# Substitutions in a minibinder against a type VI secretion protein

A glutamate on a β-strand sits at the heart of this site on a type VI secretion protein from Pseudomonadota. Facing it is a 71-residue minibinder with two helices.

Target: MRNGYLAGLFCCLALGLGGCSSLGFGPSVKLQAATLDVVSMANDDTPLAVDFVAVKDPELHKLLLGLPAAKWFEQREQLQRDYPEGIKVWGLELVPGQHLETEDVPIRGESAAGLLVYASYAGPGMHRLSLDTRKKVWLRFESKNMRLMEP

Starting binder: SKLERIERILRKLERAIEDYKREIEELKRERRRTRSKRERRRLGREIERLERRLGRAIRTFIAYRLEKLLA

Structure prediction before any mutation:
């Protein structure tokens, strides 16, 4: 059985992808689909701004992991000016009671060390989640915070 | 029903759009009365943020209007 060329091909791809960030192949947004459920009366029955944020630079990703949503929405424009190719945003306006299923993910494939989501809840809390390299997400926007749901 | 849900969402979006427009105009009036450069810049940033939310709300409203028409 001659499978040596397949094993060699997989080894080269694995080594090349894992070891050579300088080649421009680095990690990317894998998200292809989202289910977004907004409960009735969420955020005191007011709309939510929801930003999915693809972060190219690992150090910027670390910074944003420490940033509450209130600060993200306040500083977003400045951060995008300071990192013009380092941040890509997919923003939505959601209202209480809304259910959205979509495969139109504009940031799909963007270069990213991380993918975050921020929600503009008025109350206290971080209101930020890390979405990893998921291909599909189900987010429920509850009364005072958002949750990543399991299937 | 699906149409009832779409209509409720459209009403909420329409209210949000009206509220954002009103708030933006209030902030623009405040900025015109303000002499401090720092404060005018702060108000300008807040206006830009609300204008972004308004644009998103309008796009979402149009999308739901089209969904209702095609239902």

Every structure and binding effect here is a computational prediction, not a measurement. The glutamate is the target's Glu93, flanked by Leu92 and a loop carrying Val95 and Pro96. Each round makes its substitutions together in the binder and is compared with the best design so far.

## Round 1: R5N, K12H, L13Y

Problem: On the first helix, Arg5 grazes target Gly97 and His99, Lys12 pairs with target Asp45 and touches Val95 and Pro96, and Leu13 rests on Val95. What's the verdict?

Solution: Favourable: predicted binding improves, and all three carry forward. Tyr13 packs against target Glu93, Val95 and Gln98, hydrogen-bonding to Gln98 and the Glu93 backbone. His12 keeps the packing without the salt bridge, and Asn5 only brushes Gly97. Tyrosine's reach and hydroxyl plausibly help, though no substitution is isolated.

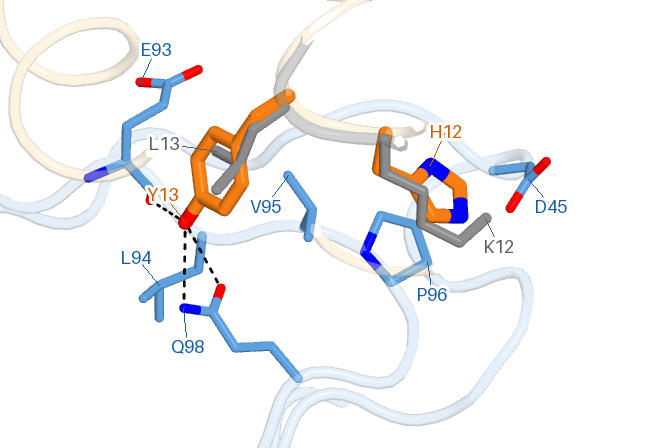
K12H and L13Y near target Asp45, Glu93, Val95 and Gln98, with old side chains gray, new ones orange and target residues blue. Each close-up shows one of several predicted models, with close polar atoms joined by dashes; the description keeps to bonds found in a majority of the models.

## Round 2: R35G, E67Q, K68E

Problem: Arg35 in the loop and Glu67 and Lys68 on the second helix have no lasting target contacts. Should these substitutions go into affinity maturation?

Solution: No; they seem to undermine predicted binding. Gln67 hydrogen-bonds to the target's Glu101 backbone and binder Ala57 meets Glu93, but contacts with target Phe73, Arg76 and Gln98 are lost elsewhere, perhaps through a shift in seating.

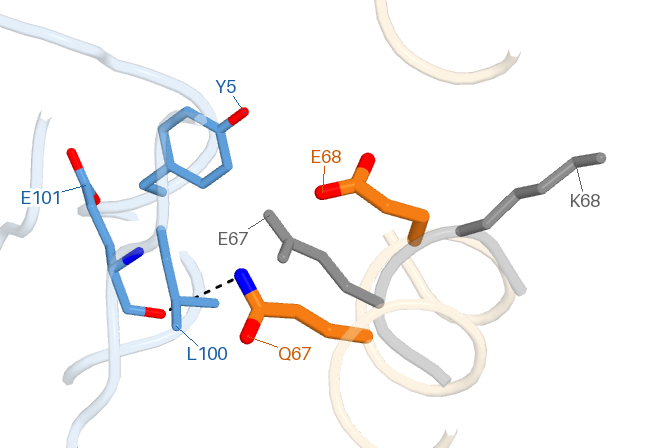
E67Q and K68E near target Leu100 and Glu101, with the old binder overlaid on the new pose.

## Round 3: H12Y, Y20K, R49A

Problem: His12 touches target Val95 and Pro96, Tyr20 hydrogen-bonds to target Glu93, and Arg49 leans on target Phe73. Does this variant outperform the best design so far?

Solution: No, it is predicted to underperform badly, with no reliable pose. Disturbing contacts on both helices may be too much.

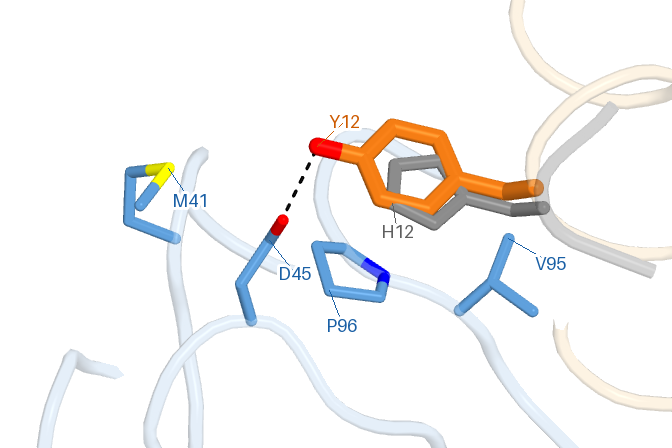
H12Y near target Asp45, Val95 and Pro96.

## Round 4: R8Y, Y20R, R56S

Problem: Arg8 makes no lasting contact, and Tyr20 holds target Glu93. Arg56 pairs with target Asp51 and packs against Gly91 and Leu92, close to positively charged Arg76. Is the variant better, worse or tied?

Solution: Far worse in prediction, with no dependable placement. Arginine may not replace tyrosine's ring, and serine offers little packing surface.

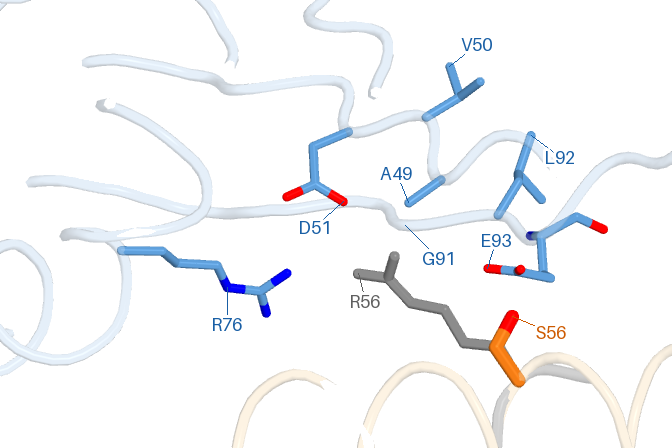
R56S near target Asp51, Arg76 and Leu92, overlaid on the earlier pose.

## Round 5: H12K, Y20K, R52K

Problem: His12 touches target Val95 and Pro96, and Tyr20 holds target Glu93. Arg52 lies against target Arg76 and pairs with Glu77. What's the verdict?

Solution: Unfavourable, with weaker predicted binding. Lys12 regains the salt bridge to target Asp45, but Lys20 makes no lasting contact and Lys52 merely touches Glu77. Opposite charge alone appears insufficient to engage Glu93 from position 20.

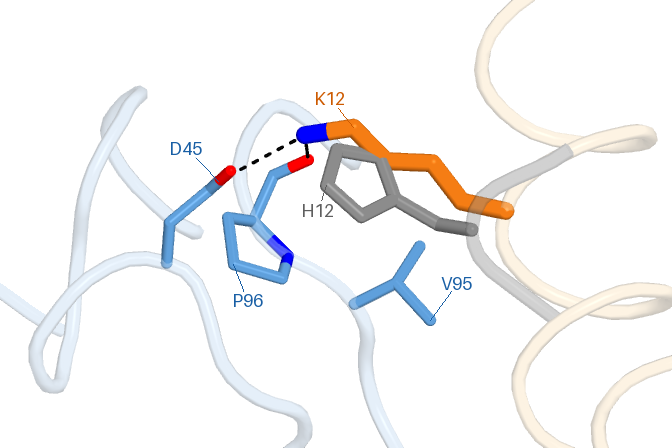
H12K near target Asp45, Val95 and Pro96.

## Round 6: A16G, E48Q, R52E

Problem: Ala16 grazes target Pro47, Glu48 touches the like-charged target Glu77, and Arg52 sits against target Arg76 and Glu77. Do these substitutions belong in affinity maturation?

Solution: No; modelled binding weakens. Glu52 pairs with Arg76 but now crowds Glu77, exchanging one repulsion for another. Gln48 barely reaches Glu77, while Gly16 loses contact and may loosen its helix.

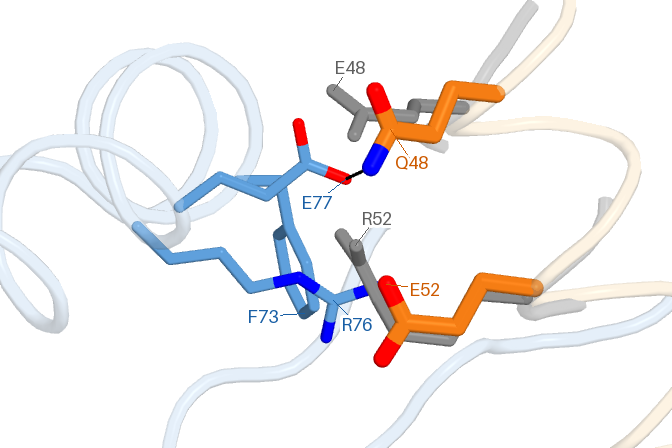
R52E and E48Q near target Phe73, Arg76 and Glu77.

## Round 7: E48K, R53M, R56P

Problem: Glu48 touches target Glu77, and Arg56 pairs with target Asp51. Arg53 hydrogen-bonds to the target's Pro47 backbone, packs against Ala49 and pairs with Glu93. Does this variant outperform the best design so far?

Solution: No, it falls far behind in prediction, and its pose is uncertain. Methionine cannot reproduce arginine's polar bonds, and proline probably disrupts the helix.

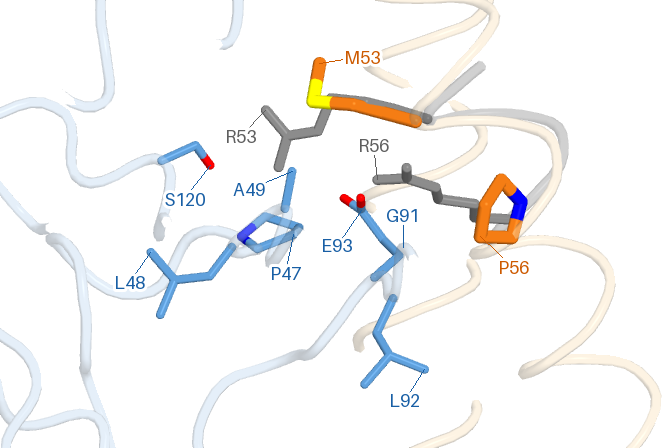
R56P and R53M near target Pro47, Leu92 and Glu93, overlaid on the earlier pose.

## Round 8: R8K, E48L, Y64E

Problem: Arg8 is unengaged, Glu48 touches target Glu77, and Tyr64 packs against and hydrogen-bonds to target Gln98. Better, worse or tie?

Solution: Much worse, the prediction says, with no trustworthy pose. Losing the ring against Gln98 is one possible cause.

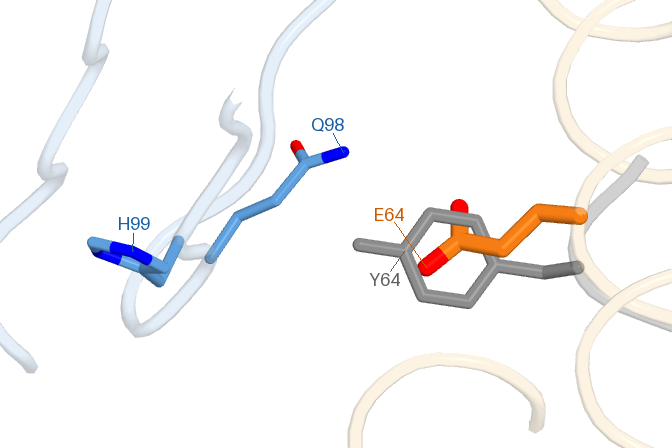
Y64E near target Gln98 and His99, overlaid on the earlier pose.

## Round 9: R8H, R56W, T60N

Problem: Arg8 is unengaged, Arg56 contacts target Asp51, Gly91 and Leu92, and Thr60 skims target Glu93 and Gln98. What's the verdict?

Solution: Strongly unfavourable for predicted binding; no pose is convincing. Tryptophan may be too bulky against the target's strand.

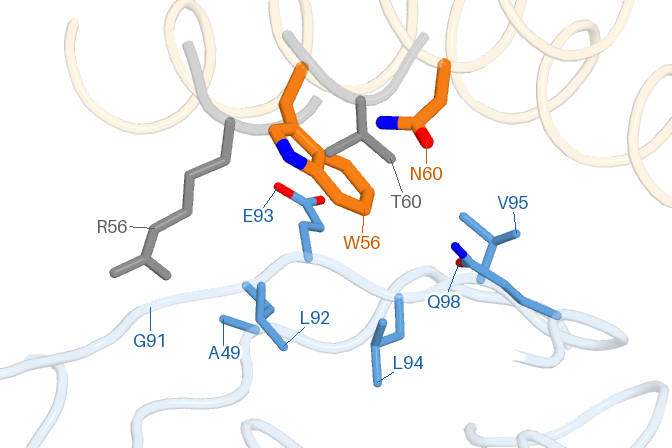
R56W and T60N near target Leu92, Glu93 and Gln98.

## Round 10: Y13H, Y20Q, R53A

Problem: Binder Tyr13, Tyr20 and Arg53 all bond to target Glu93. Should these substitutions enter affinity maturation?

Solution: No; they severely undermine computed binding. The binder sits differently, and none of the new residues holds the target. Shorter side chains probably cannot sustain the network around Glu93.

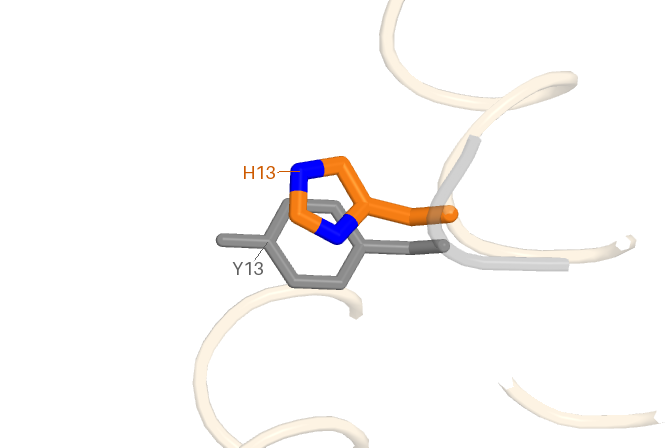
Y13H, with the old binder overlaid on the new pose and no target residue near enough to draw.

## Round 11: R15F, E48L, R53K

Problem: Arg15 grazes target Asp45, Glu48 touches target Glu77, and Arg53 links target Pro47 and Glu93. Does this variant beat the best design so far?

Solution: No, predicted binding is far poorer, without a reliable pose. Lysine keeps the charge but may lack the hydrogen-bonding reach of arginine's guanidinium group.

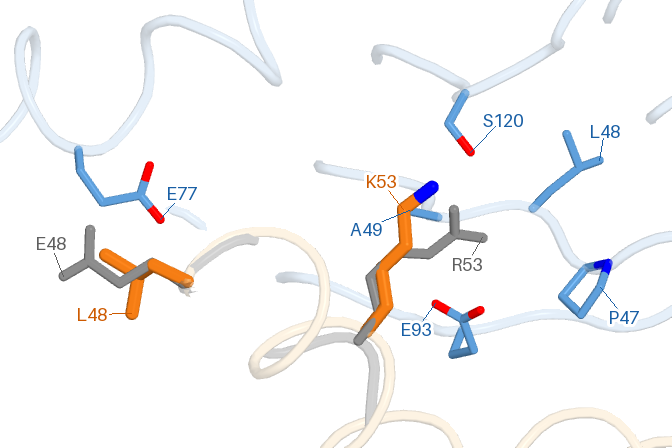
R53K and E48L near target Pro47, Glu77 and Glu93, overlaid on the earlier pose.

## Round 12: I9Q, E48D, A57G

Problem: Ile9 packs against target Val95 and Gln98, Glu48 touches target Glu77, and Ala57 brushes target Glu93. Which tag fits: better, worse or tie?

Solution: Worse, by a wide predicted margin, and the placement is unresolved. Glutamine may suit the nonpolar Val95 poorly, while aspartate and glycine tend to weaken helices.

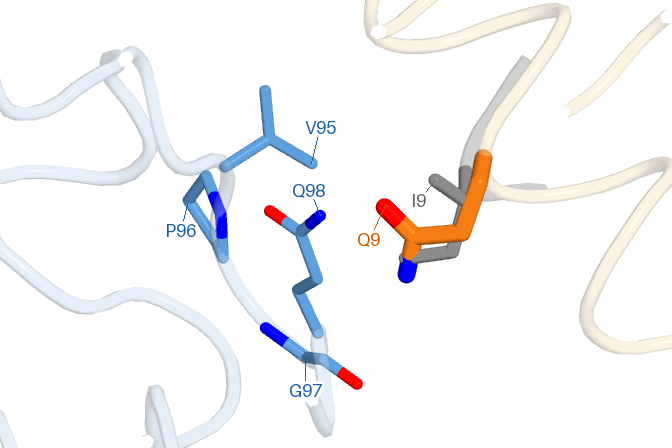
I9Q near target Val95 and Gln98, overlaid on the earlier pose.

## Round 13: Y13M, Y20I, A57D

Problem: Tyr13 and Tyr20 hydrogen-bond to target Glu93, which Ala57 just reaches. What's the verdict?

Solution: Very unfavourable in prediction, with no credible pose. Both hydroxyls disappear, and Asp57 would likely repel Glu93.

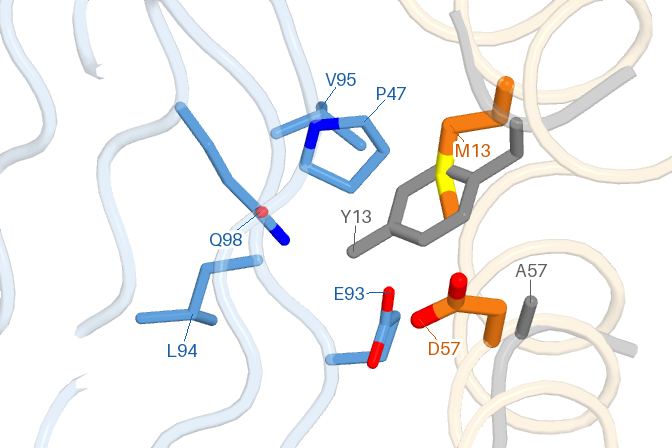
Y13M and A57D near target Glu93, Val95 and Gln98, overlaid on the earlier pose.

## Round 14: H12R, Y13L, E18R

Problem: His12 touches target Val95 and Pro96, Tyr13 spans target Glu93, Val95 and Gln98, and Glu18 is unengaged. Should affinity maturation take these up?

Solution: No; expected binding drops sharply. Arg12 pairs with target Asp45 and bonds to the Pro96 backbone, but Leu13 touches only Val95, and Arg18 stays unengaged. The lost tyrosine contacts are the likeliest explanation.

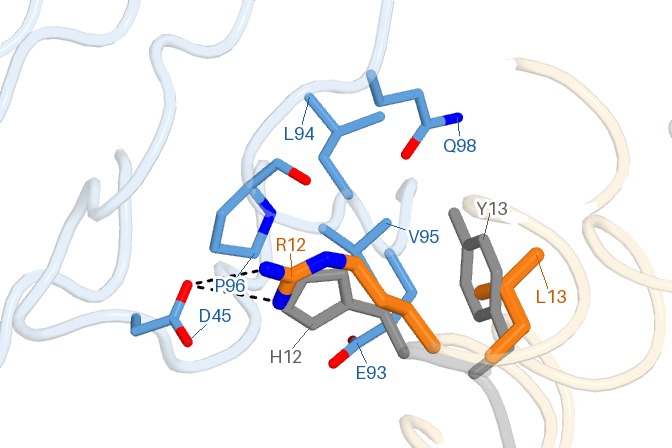
Y13L and H12R near target Asp45, Glu93, Val95 and Gln98.

## Round 15: N5H, E48Y, R53Y

Problem: Asn5 brushes target Gly97, Glu48 touches target Glu77, and Arg53 links target Pro47 and Glu93. Does this variant outperform the best design so far?

Solution: No, it is modelled as far weaker and has no dependable pose. Tyr53 cannot form the salt bridge, which may contribute.

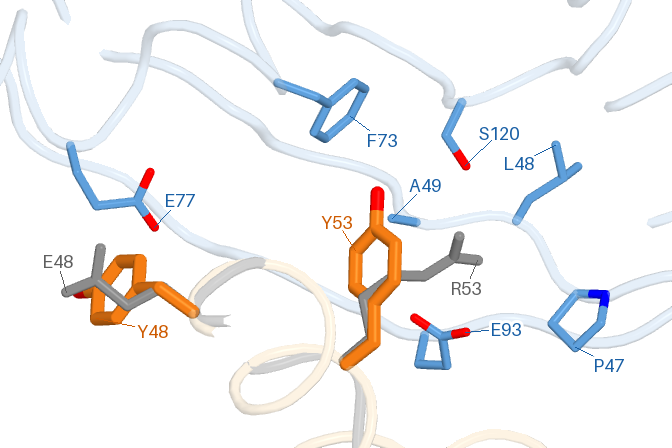
R53Y and E48Y near target Pro47, Glu77 and Glu93, overlaid on the earlier pose.

## Round 16: I9V, R56V, E67Q

Problem: Ile9 packs against target Val95 and Gln98, Arg56 pairs with target Asp51 near Arg76, and Glu67 is unengaged. Better, worse or tie?

Solution: Better in prediction, and all three carry forward. Val9 keeps the packing, Val56 settles against target Leu92 and Glu93, and Gln67 bonds to the target's Glu101 backbone. Binder His12 gains a hydrogen bond to target Asp45 and Ala57 meets Glu93, although packing on Phe73 is lost.

Compact valine gives up a salt bridge but may relieve repulsion from Arg76 and allow a closer fit. Credit remains shared; E67Q also appeared in the weaker variant of round 2.

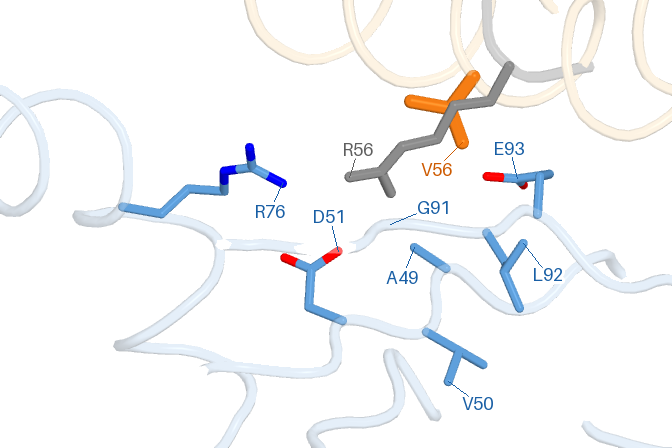
R56V near target Asp51, Arg76, Leu92 and Glu93.

## Round 17: Y20K, R52K, R65L

Problem: Tyr20 holds target Glu93, Arg52 contacts target Arg76 and Glu77, and Arg65 is unengaged. What's the verdict?

Solution: Unfavourable, with much weaker predicted binding and an uncertain pose. The same lysines lost contacts in round 5 and may do so here.

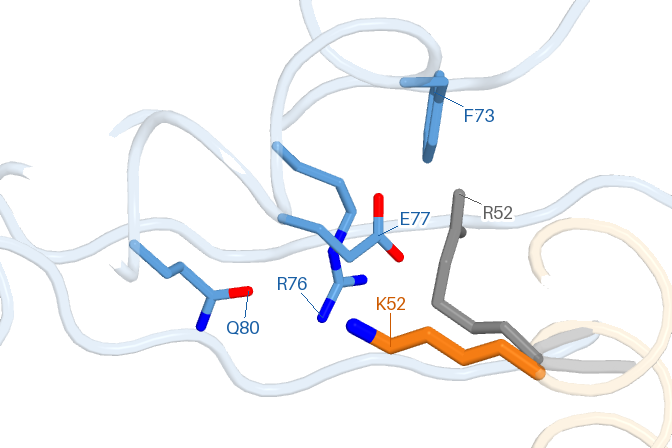
R52K near target Phe73, Arg76 and Glu77, overlaid on the earlier pose.

## Round 18: Y13H, Y20D, Q67L

Problem: Tyr13 and Tyr20 bond to target Glu93, and Gln67 to the target's Glu101 backbone. Should these substitutions go into affinity maturation?

Solution: No; predicted binding suffers greatly. The pose changes, with His13 and Asp20 disengaged and Leu67 against target Leu63. Losing both tyrosines probably unseats the binder.

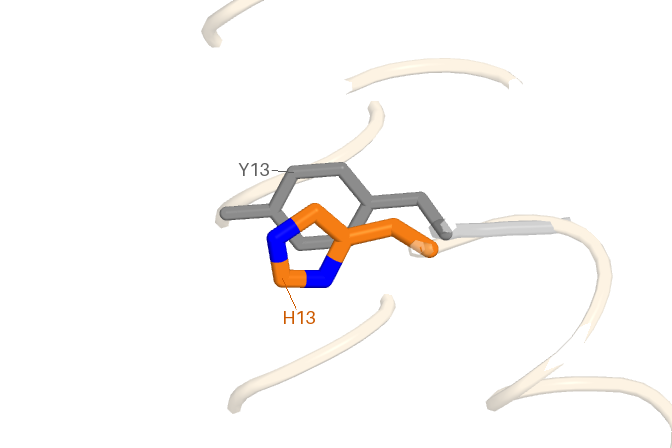
Y13H, with the old binder overlaid on the new pose and no target residue within drawing range.

## Round 19: E26R, R35G, R45Q

Problem: Binder Glu26, Arg35 and Arg45 make no lasting target contacts. Does this variant outperform the best design so far?

Solution: No, they are predicted to perform alike, so the substitutions are not kept. The new residues also stay clear of the target, which probably explains the tie.

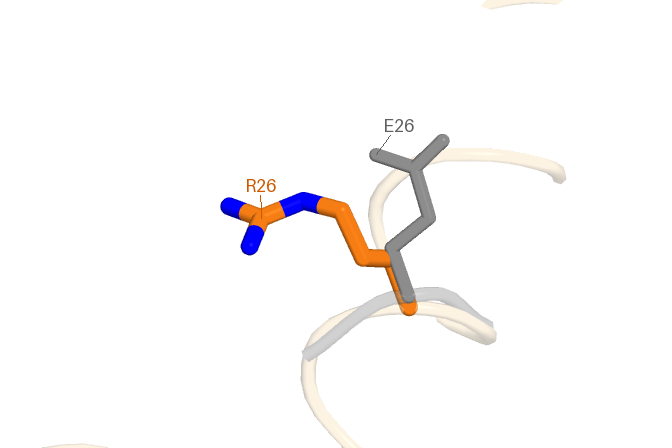
E26R, with no target residue near enough to draw.

## The resulting design

The best design comes from round 16 and carries R5N, I9V, K12H, L13Y, R56V and E67Q. Its predicted binding is far better than the start's, and its interface is modelled with confidence.

Final binder: SKLENIERVLRHYERAIEDYKREIEELKRERRRTRSKRERRRLGREIERLERRLGVAIRTFIAYRLQKLLA

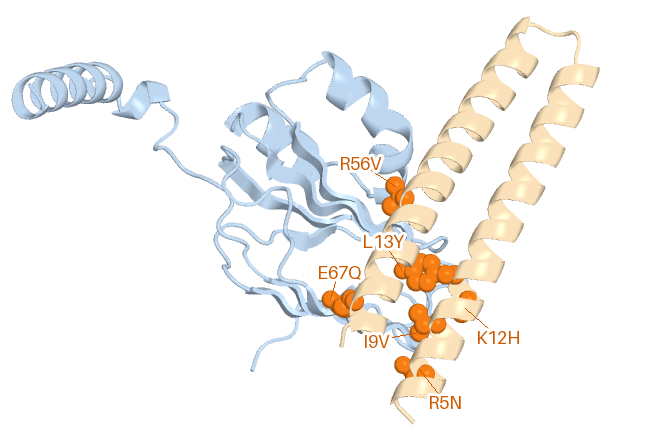
The final complex, with the target pale blue, the binder pale orange and side chains that differ from the start as orange spheres.

## What this target wants

The predictions favor surrounding target Glu93 with binder Tyr13 at its backbone, Tyr20 at its side and Arg53 as its charge partner, supported by Ala57 and Thr60. Every variant replacing Tyr13, Tyr20 or Arg53 fared worse, though always alongside other substitutions.

They also favor compact nonpolar side chains at binder positions 9 and 56, against target Val95 and Leu92 respectively. Around these, binder His12 meets target Asp45, Arg52 pairs with Glu77, Tyr64 covers Gln98, and Gln67 reaches the Glu101 backbone.

The modelled results argue against trading the tyrosines for charged or smaller residues, placing acids beside Glu93, putting glycine or proline in the contacting helices, and using serine or tryptophan at binder position 56.